A methionine on a helix of the target lies beneath a cluster of binder side chains, amid a largely nonpolar surface. The target is an antibiotic biosynthesis monooxygenase from Solirubrobacterales, possibly one domain of the protein, and the binder is a nanobody. All structures and binding effects here come from computation, and none has been measured at the bench.

Target sequence: MSVRTAVTMTLDKDDLDEVVGIFTTFIKDVQEKDYGVLTYHYFVDDGDRPVIHVFEEYESSKAHLDHFANIDMQAVARLMELVTLSEPHYYGEPSVDEQELLKGFGNVHYHRPLISIEEPATR

Starting nanobody: EVQLVESGGGLVQTGGSLRLSCTASGSITIFSLMGWYRQVPGTQYELVAGIFSAGNTGYEDSVKGRFTISRDNAKNTLYLQMNSLKPEDTGMYYCAGIRFTGGRSSWGQGTQVTVSS

Predicted complex (target, then binder):
Amino acid sequence: MSVRTAVTMTLDKDDLDEVVGIFTTFIKDVQEKDYGVLTYHYFVDDGDRPVIHVFEEYESSKAHLDHFANIDMQAVARLMELVTLSEPHYYGEPSVDEQELLKGFGNVHYHRPLISIEEPATR
Amino acid sequence: EVQLVESGGGLVQTGGSLRLSCTASGSITIFSLMGWYRQVPGTQYELVAGIFSAGNTGYEDSVKGRFTISRDNAKNTLYLQMNSLKPEDTGMYYCAGIRFTGGRSSWGQGTQVTVSS
């Protein structure tokens, strides 16, 4: 069962270039070694106080946990000096291990599947 | 607010070992990431070793294979086993707990590690 997470980040505009550099490193690492990551997307609102929206999709709960096993912790620690995270949103069926991981993120909003397409349309 | 207190620093010869401990006044599971930072001469702090709440660990390249971070949630204690110590490992070592949301990060007062030639 695939799982999805969403979080937003707020930051000082003067730090945006450094934060994008950190995201570039995460994207490179994901593409090279995180084989269970299905999507890993960053979007930014325009304005004097940027808000970054982060959407991630993993093929399974295990793939989600493996991403944290692979992530550059020094880069994460630096990122947390520069940004403030919103409360995360989790979409799927959380495993016990995922729930333990996410306790460190504060109050997590869990959303169970309701209805979905089974497969994309083919041309 | 969780308080963190480091211990286990000291003077050791090159090639020696030390084990640092960081005892918390409350549950360490509230931290997304716990780690050991060191301040090298010249005032720059660096994350030497980190551990996520789920148990995943990470290390600065210069200490990989020599240092091991671990924790005991029942004792609310974080450890750093430091083997094959080198003079460049000399510095003040700080235990830190980082919360991604929902509160302030916590830092200990530091413990000095000195590695003699």

That methionine is the target's M73, met by the nanobody's L33, L47 and F52. Residues are numbered sequentially along each chain, without an antibody numbering scheme. Every mutation is in the nanobody, and each mutant is compared with the parent, the best design so far.

What does G58M do in CDR2?

The mutant is predicted to bind more weakly. The parent's G58 only grazes the target's M73, and with methionine there, no reliable bound arrangement emerges. A long side chain may be hard to accommodate, or the backbone may need glycine's flexibility.

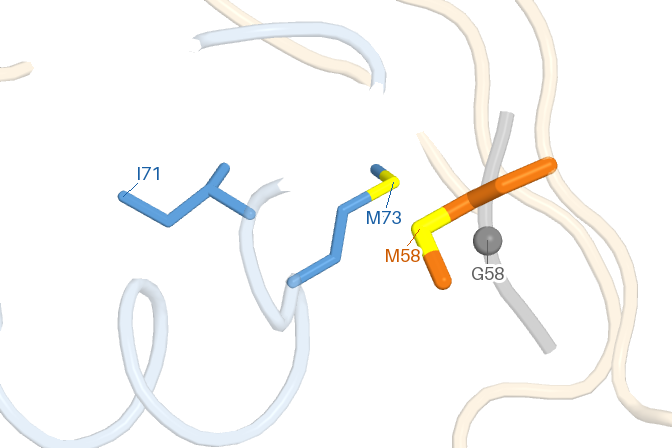
G58M near the target's I71 and M73, with the old side chain gray, the new one orange and target residues blue. Throughout, dashed lines are the polar contacts of just the one model drawn; some don't hold up in repeat predictions, and the text doesn't count them.

How does N56S, also in CDR2, compare?

Predicted binding is essentially unchanged. Asparagine brushes the target's L65, A69 and M73, while serine settles against A69. Swapping one small polar residue for another seems to matter little beside this nonpolar patch, and the parent stays.

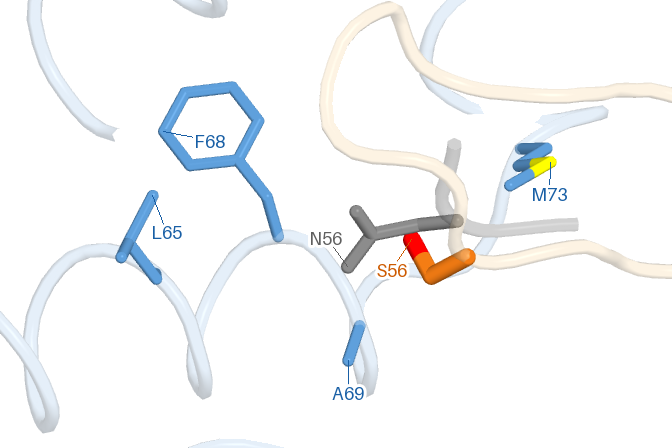
N56S beside the target's L65, F68, A69 and M73.

What happens with I30L+G50R?

The predicted effect is strongly negative. I30 in CDR1 has no lasting contact with the target, G50 in CDR2 skims the target's M73, and the mutant cannot be placed with confidence. A bulky, charged arginine beside methionine is the likelier cause, though the mutations are not tested separately.

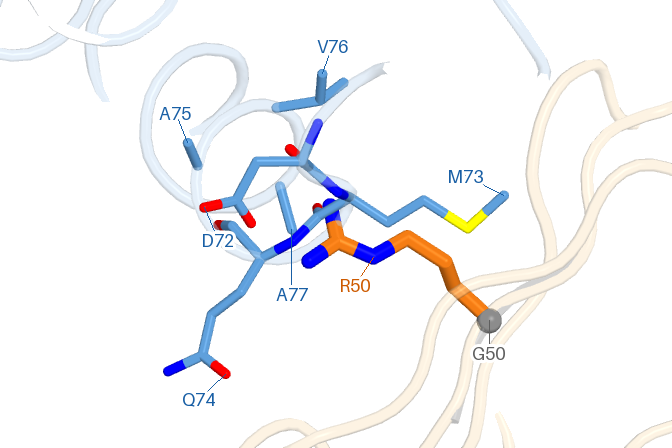
G50R laid onto the parent's pose, near the target's D72 through A77.

And L33K, in CDR1?

This mutant is predicted to bind far more weakly. Leucine rests against the target's M73, whereas lysine leaves the binding geometry uncertain. It probably brings a charge into a hydrophobic contact where nothing compensates for the loss of surrounding water.

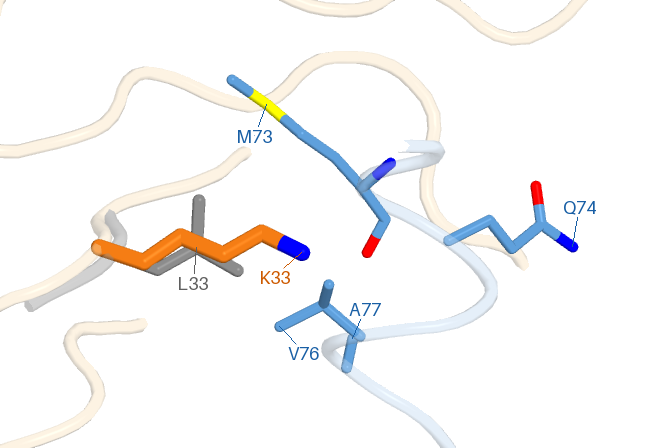
L33K overlaid on the parent's pose, with the target's M73, Q74, V76 and A77.

How does I51T+G58L fare?

It is predicted to bind more weakly. Both CDR2 positions lie at the fringe of the target's M73 in the parent, and the mutant finds no dependable pose. The result echoes G58M, although losing the hydrophobic I51 could also unsettle the nanobody.

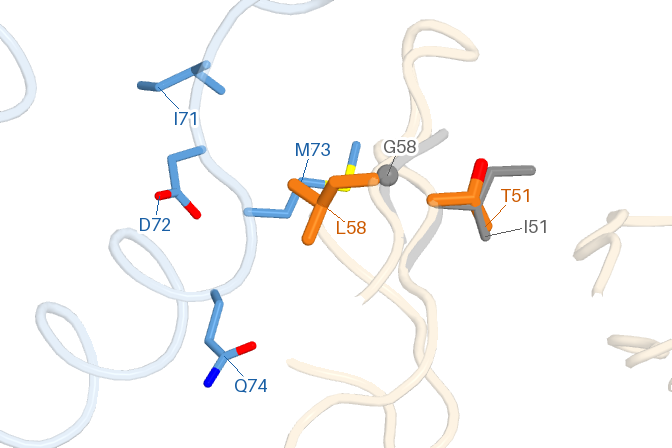
G58L and I51T superimposed on the parent's pose, by the target's I71 through Q74.

What comes of N56F+T101G?

The predicted effect is positive, and this mutant becomes the parent. Where asparagine made glancing contact, F56 lies against the target's L65, F68 and A69, a nonpolar patch well suited to an aromatic ring. In CDR3, T101 had contacted the target's L85 and hydrogen-bonded to the backbone of F105, while G101 only skims G104 and F105. The ring may outweigh those losses, or glycine may relax the loop; the pair does not separate these explanations.

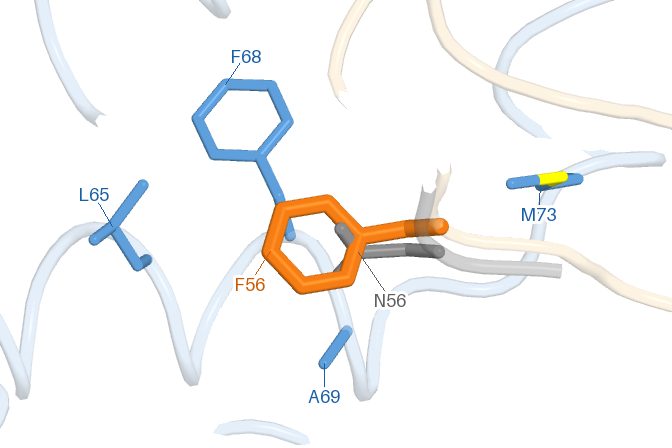
N56F with the target's L65, F68, A69 and M73.

What is the effect of G50F+F100L?

The mutant is predicted to bind much more weakly, with no trustworthy pose. In the parent, F100 of CDR3 nestles among the target's V76, M80, L85 and F105, and leucine may fill that space less well. Phenylalanine at 50 also adds bulk where glycine just reaches the target's M73. Either could be responsible.

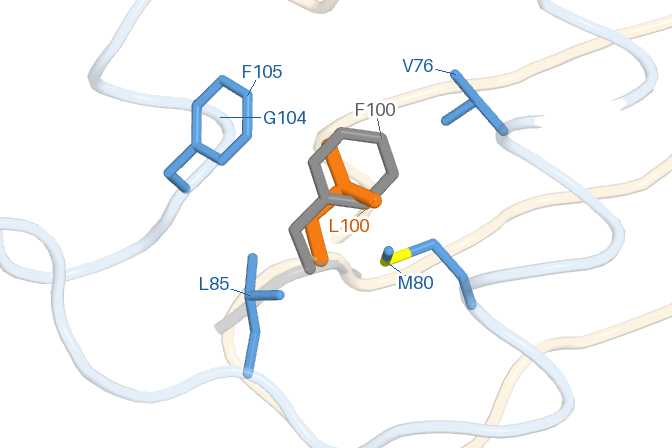
F100L among the target's V76, M80, L85, G104 and F105.

Where does F31L+L33G lead?

Here the predicted effect is strongly negative, and the complex is poorly defined. F31 in CDR1 only brushes the target's G104, but L33 now lies against both M73 and A77. Glycine removes that side chain entirely, plausibly leaving a gap, though F31L may contribute too.

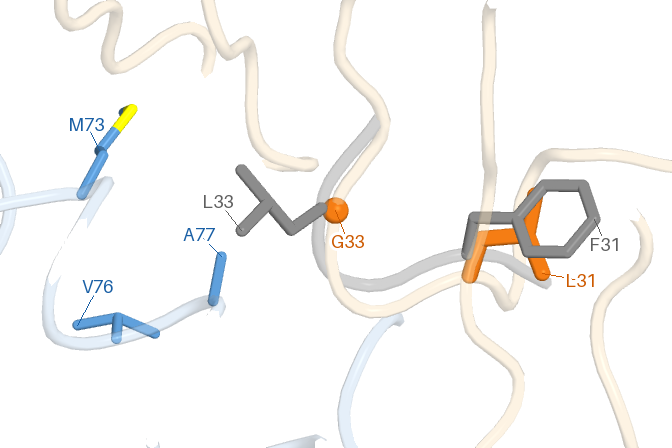
L33G and F31L laid onto the parent's pose, with the target's M73, V76 and A77.

What about S32K+G58F?

This pair is predicted to bind far more weakly. The parent's S32 in CDR1 touches the target's G104 and hydrogen-bonds to its backbone, while G58 borders M73. No convincing pose remains. Lysine may be too long and charged for the serine's niche, and phenylalanine again enlarges position 58, so the blame cannot be assigned.

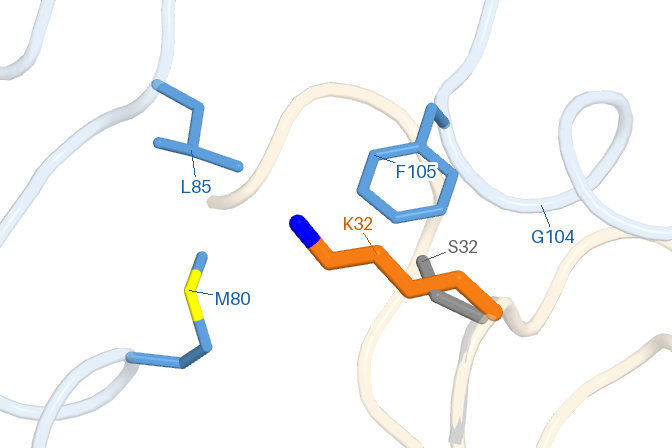
S32K overlaid on the parent's pose, near the target's M80, L85, G104 and F105.

How does CDR3 respond to F100I+G102D?

The predicted effect is large and negative, with no well-defined complex. Isoleucine is hydrophobic, but its branched shape may not reproduce the ring's fit against the target's V76, M80, L85 and F105. Aspartate meanwhile adds charge and restricts the loop where G102 grazed the target's L85.

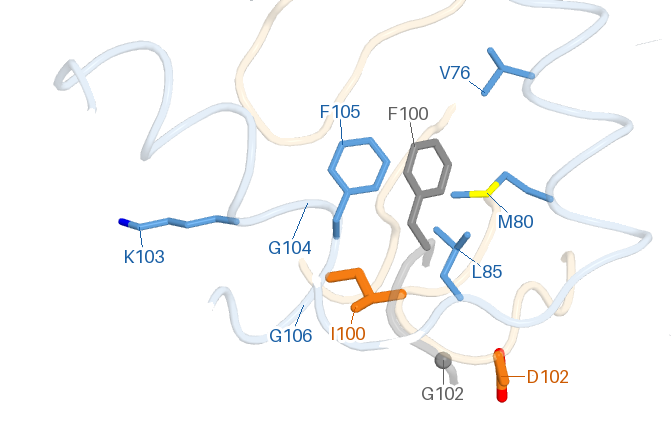
F100I and G102D with the target's V76, M80, L85 and K103 through G106.

What does F100N do on its own?

It is predicted to bind more weakly. Asparagine keeps contact with the target's L85 and F105 and hydrogen-bonds to the L85 backbone, but loses V76 and M80. Elsewhere, the nanobody's S32 gives up its bond to the target's G104 and touches F105, and the nanobody's S105 bonds to the target's E81. The new hydrogen bonds apparently do not make up for the ring's hydrophobic coverage.

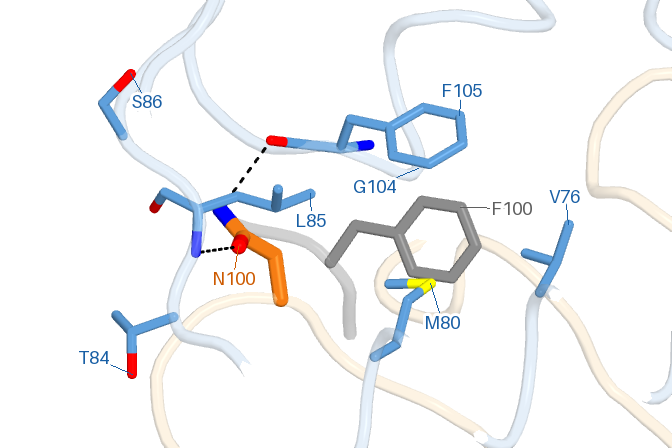
F100N beside the target's V76, M80, L85 and F105.

What follows from L33D+T57K?

The mutant is predicted to bind much more weakly, and its placement is unreliable. Aspartate puts a charge where leucine met the target's M73 and A77, while lysine replaces a CDR2 threonine at the edge of M73. Given L33K, charge at 33 is the main suspect, although T57K is not tested alone.

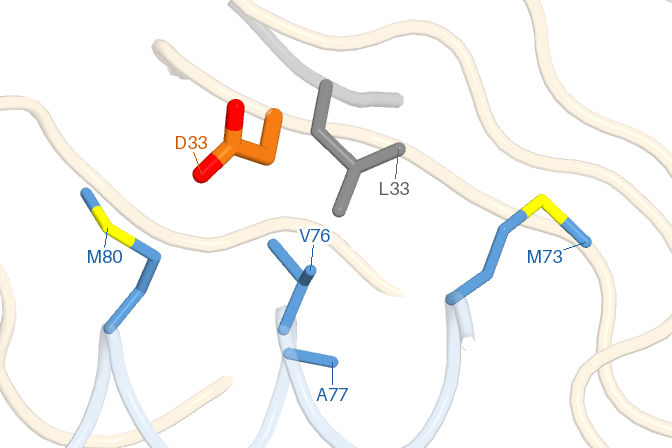
L33D with the target's M73, V76, A77 and M80.

And F56L+G58D?

The predicted effect is negative. L56 retains the target's F68 and A69 but no longer reaches L65. D58 presses against the target's M73, an awkward neighbor for a carboxylate, and the nanobody's F52 gains contact with the target's L101. Reduced coverage at 56 and charge at 58 are both plausible costs.

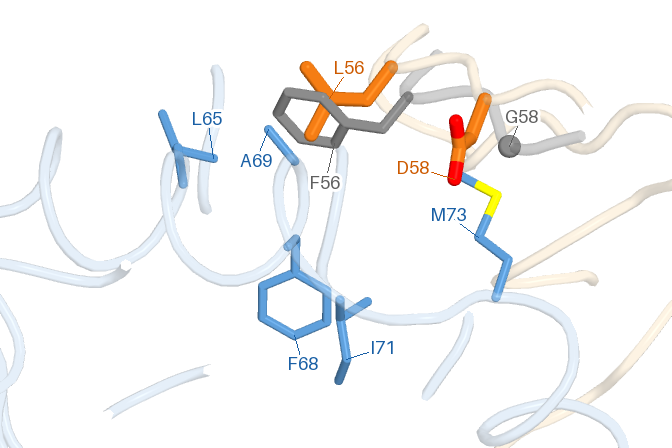
F56L and G58D by the target's L65, F68, A69, I71 and M73.

What does L33I+G58N bring?

This mutant is predicted to bind far more weakly, and the pose shifts. I33 keeps the target's M73 but loses A77, while N58, replacing the glycine beside M73, hydrogen-bonds to the backbone of the target's A69. The nanobody's Y37 gains a bond to the M73 backbone and its F52 reaches L101, but its L47, A54 and F56 lose the target's Q74, L101 and F68, respectively. The shift seems to cost more than it gains, and either mutation could drive it.

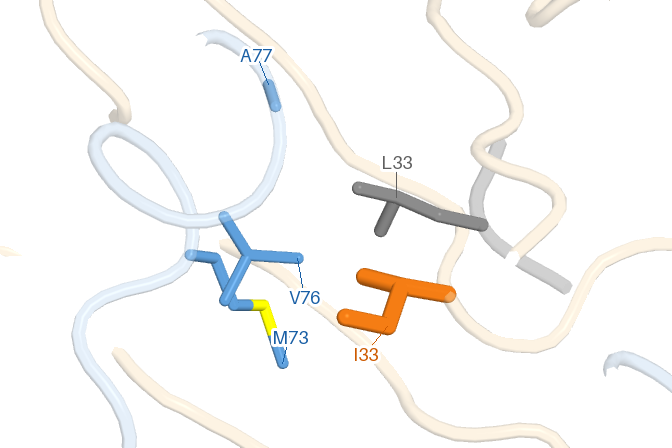
L33I near the target's M73, V76 and A77.

How does S32I turn out?

It is predicted to bind more weakly. Isoleucine contacts the target's F68, L101, G104 and F105 but loses serine's hydrogen bond to the G104 backbone. The nanobody's F100 forms a backbone bond to that glycine instead. The wider contact does not explain the result, though a small hydroxyl may simply fit here better than a branched hydrocarbon.

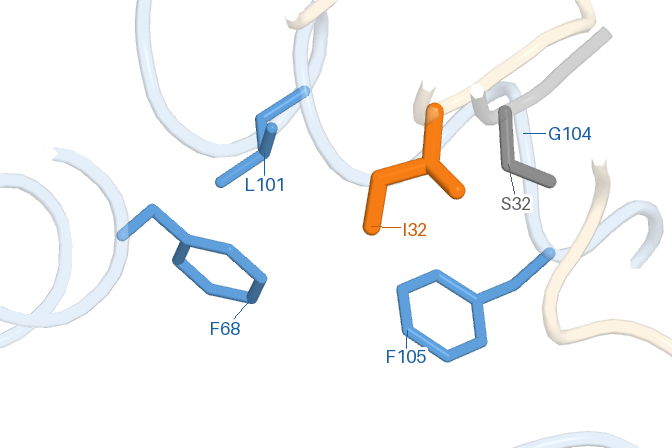
S32I among the target's F68, L101, G104 and F105.

What does A54L change in CDR2?

The mutant is predicted to bind more tightly and takes over as the parent. Alanine touched only the target's L101, whereas leucine also reaches D97 and E100, probably covering the nonpolar stems of these acidic side chains. The nanobody's S53 loses its bond to the L101 backbone, while its framework L47 gains a backbone hydrogen bond to the target's Q74.

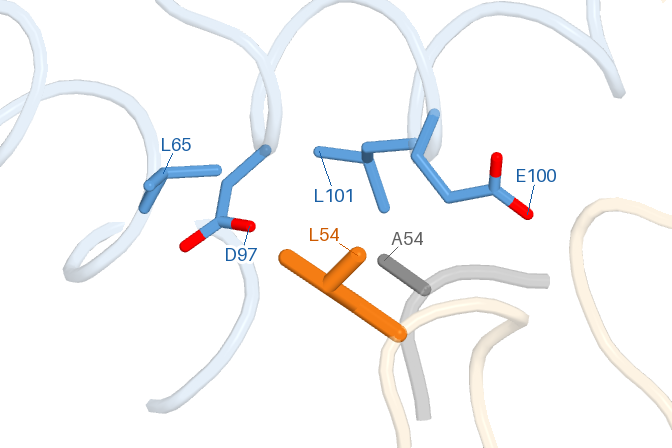
A54L with the target's L65, D97, E100 and L101.

What happens when F52L+L54G is added?

The predicted effect is positive, and both mutations are carried forward. L52 holds the target's F68 and M73 but lets go of I71, and G54 drops D97 and merely grazes E100 and L101. The nanobody's S53 regains its bond to the L101 backbone, and its S32 and L33 reach the target's M80. Side-chain contact fades between the nanobody's S32, I98 and F100 and the target's G104, A77 and V76, respectively.

Smaller residues may let the nanobody seat differently, but the contacts alone do not explain the gain. Since A54L also helped, the best size at 54 may depend on residue 52.

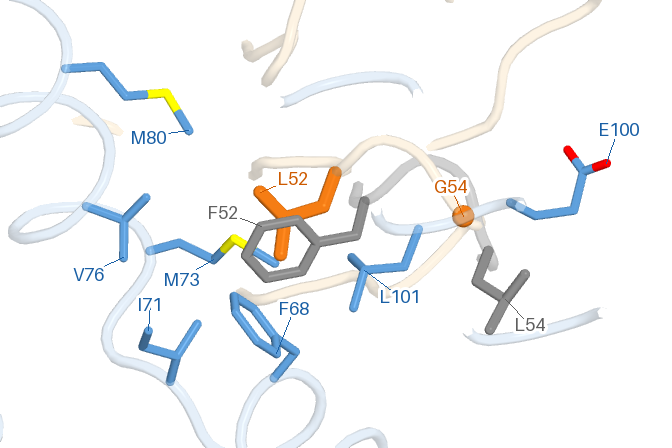
F52L and L54G with the target's F68, I71, M73, E100 and L101.

And what of L33I+G102A?

This mutant is predicted to bind more tightly and becomes the parent. I33 keeps leucine's contacts with the target's M73, A77 and M80 and adds V76. A102 preserves the backbone hydrogen bond that G102 now makes with the target's E81, and may stiffen CDR3. The nanobody's S32 and I98 recover the target's G104 and A77, and its L52 reaches L101. Neither mutation can take sole credit, but the contrast with L33I+G58N suggests that isoleucine's value depends on the residues around it.

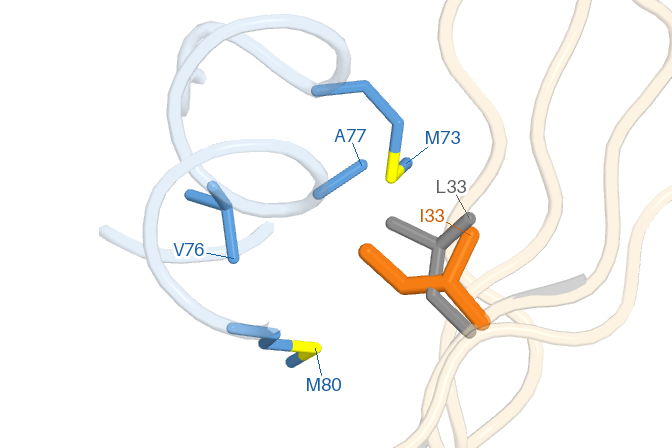
L33I against the target's M73, V76, A77 and M80.

That mutant is the best design overall. It differs from the start by L33I+F52L+A54G+N56F+T101G+G102A and is predicted to bind far more tightly, with a confidently modelled interface.

Final nanobody: EVQLVESGGGLVQTGGSLRLSCTASGSITIFSIMGWYRQVPGTQYELVAGILSGGFTGYEDSVKGRFTISRDNAKNTLYLQMNSLKPEDTGMYYCAGIRFGAGRSSWGQGTQVTVSS

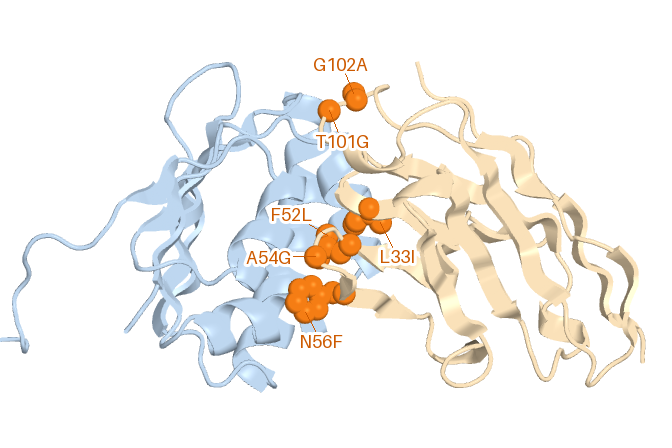
The whole final complex, with the target pale blue, the nanobody pale orange and side chains that differ from the start as orange spheres.

So what does this target want from a binder?

The predictions favor hydrophobic side chains shaped to its helices. Binder position 33 suits isoleucine or leucine against the target's M73, A77 and M80, with L47 and L52 also covering M73 and I98 lying along A77, M80 and E81. Phenylalanine is favored at 100, against the target's M80, V83, L85 and F105, and appears to suit 56, over L65, F68, A69 and L101.

The favored polar contacts go mostly to the target's backbone. The binder's small S32 and S53 bond to G104, with S53 also reaching L101, while its G101 and A102 bring the CDR3 backbone up to M80, V83 and E81.

The predictions argue against charge or loss of the side chain at 33, replacing the ring at 100, and enlarging S32. They also favor keeping glycine at 50 and 58, since every mutant altering either is predicted to bind more weakly, although only G58M is tested alone. Extra contacts or hydrogen bonds do not by themselves improve predicted binding, and appear to help only when the rest of the interface still fits.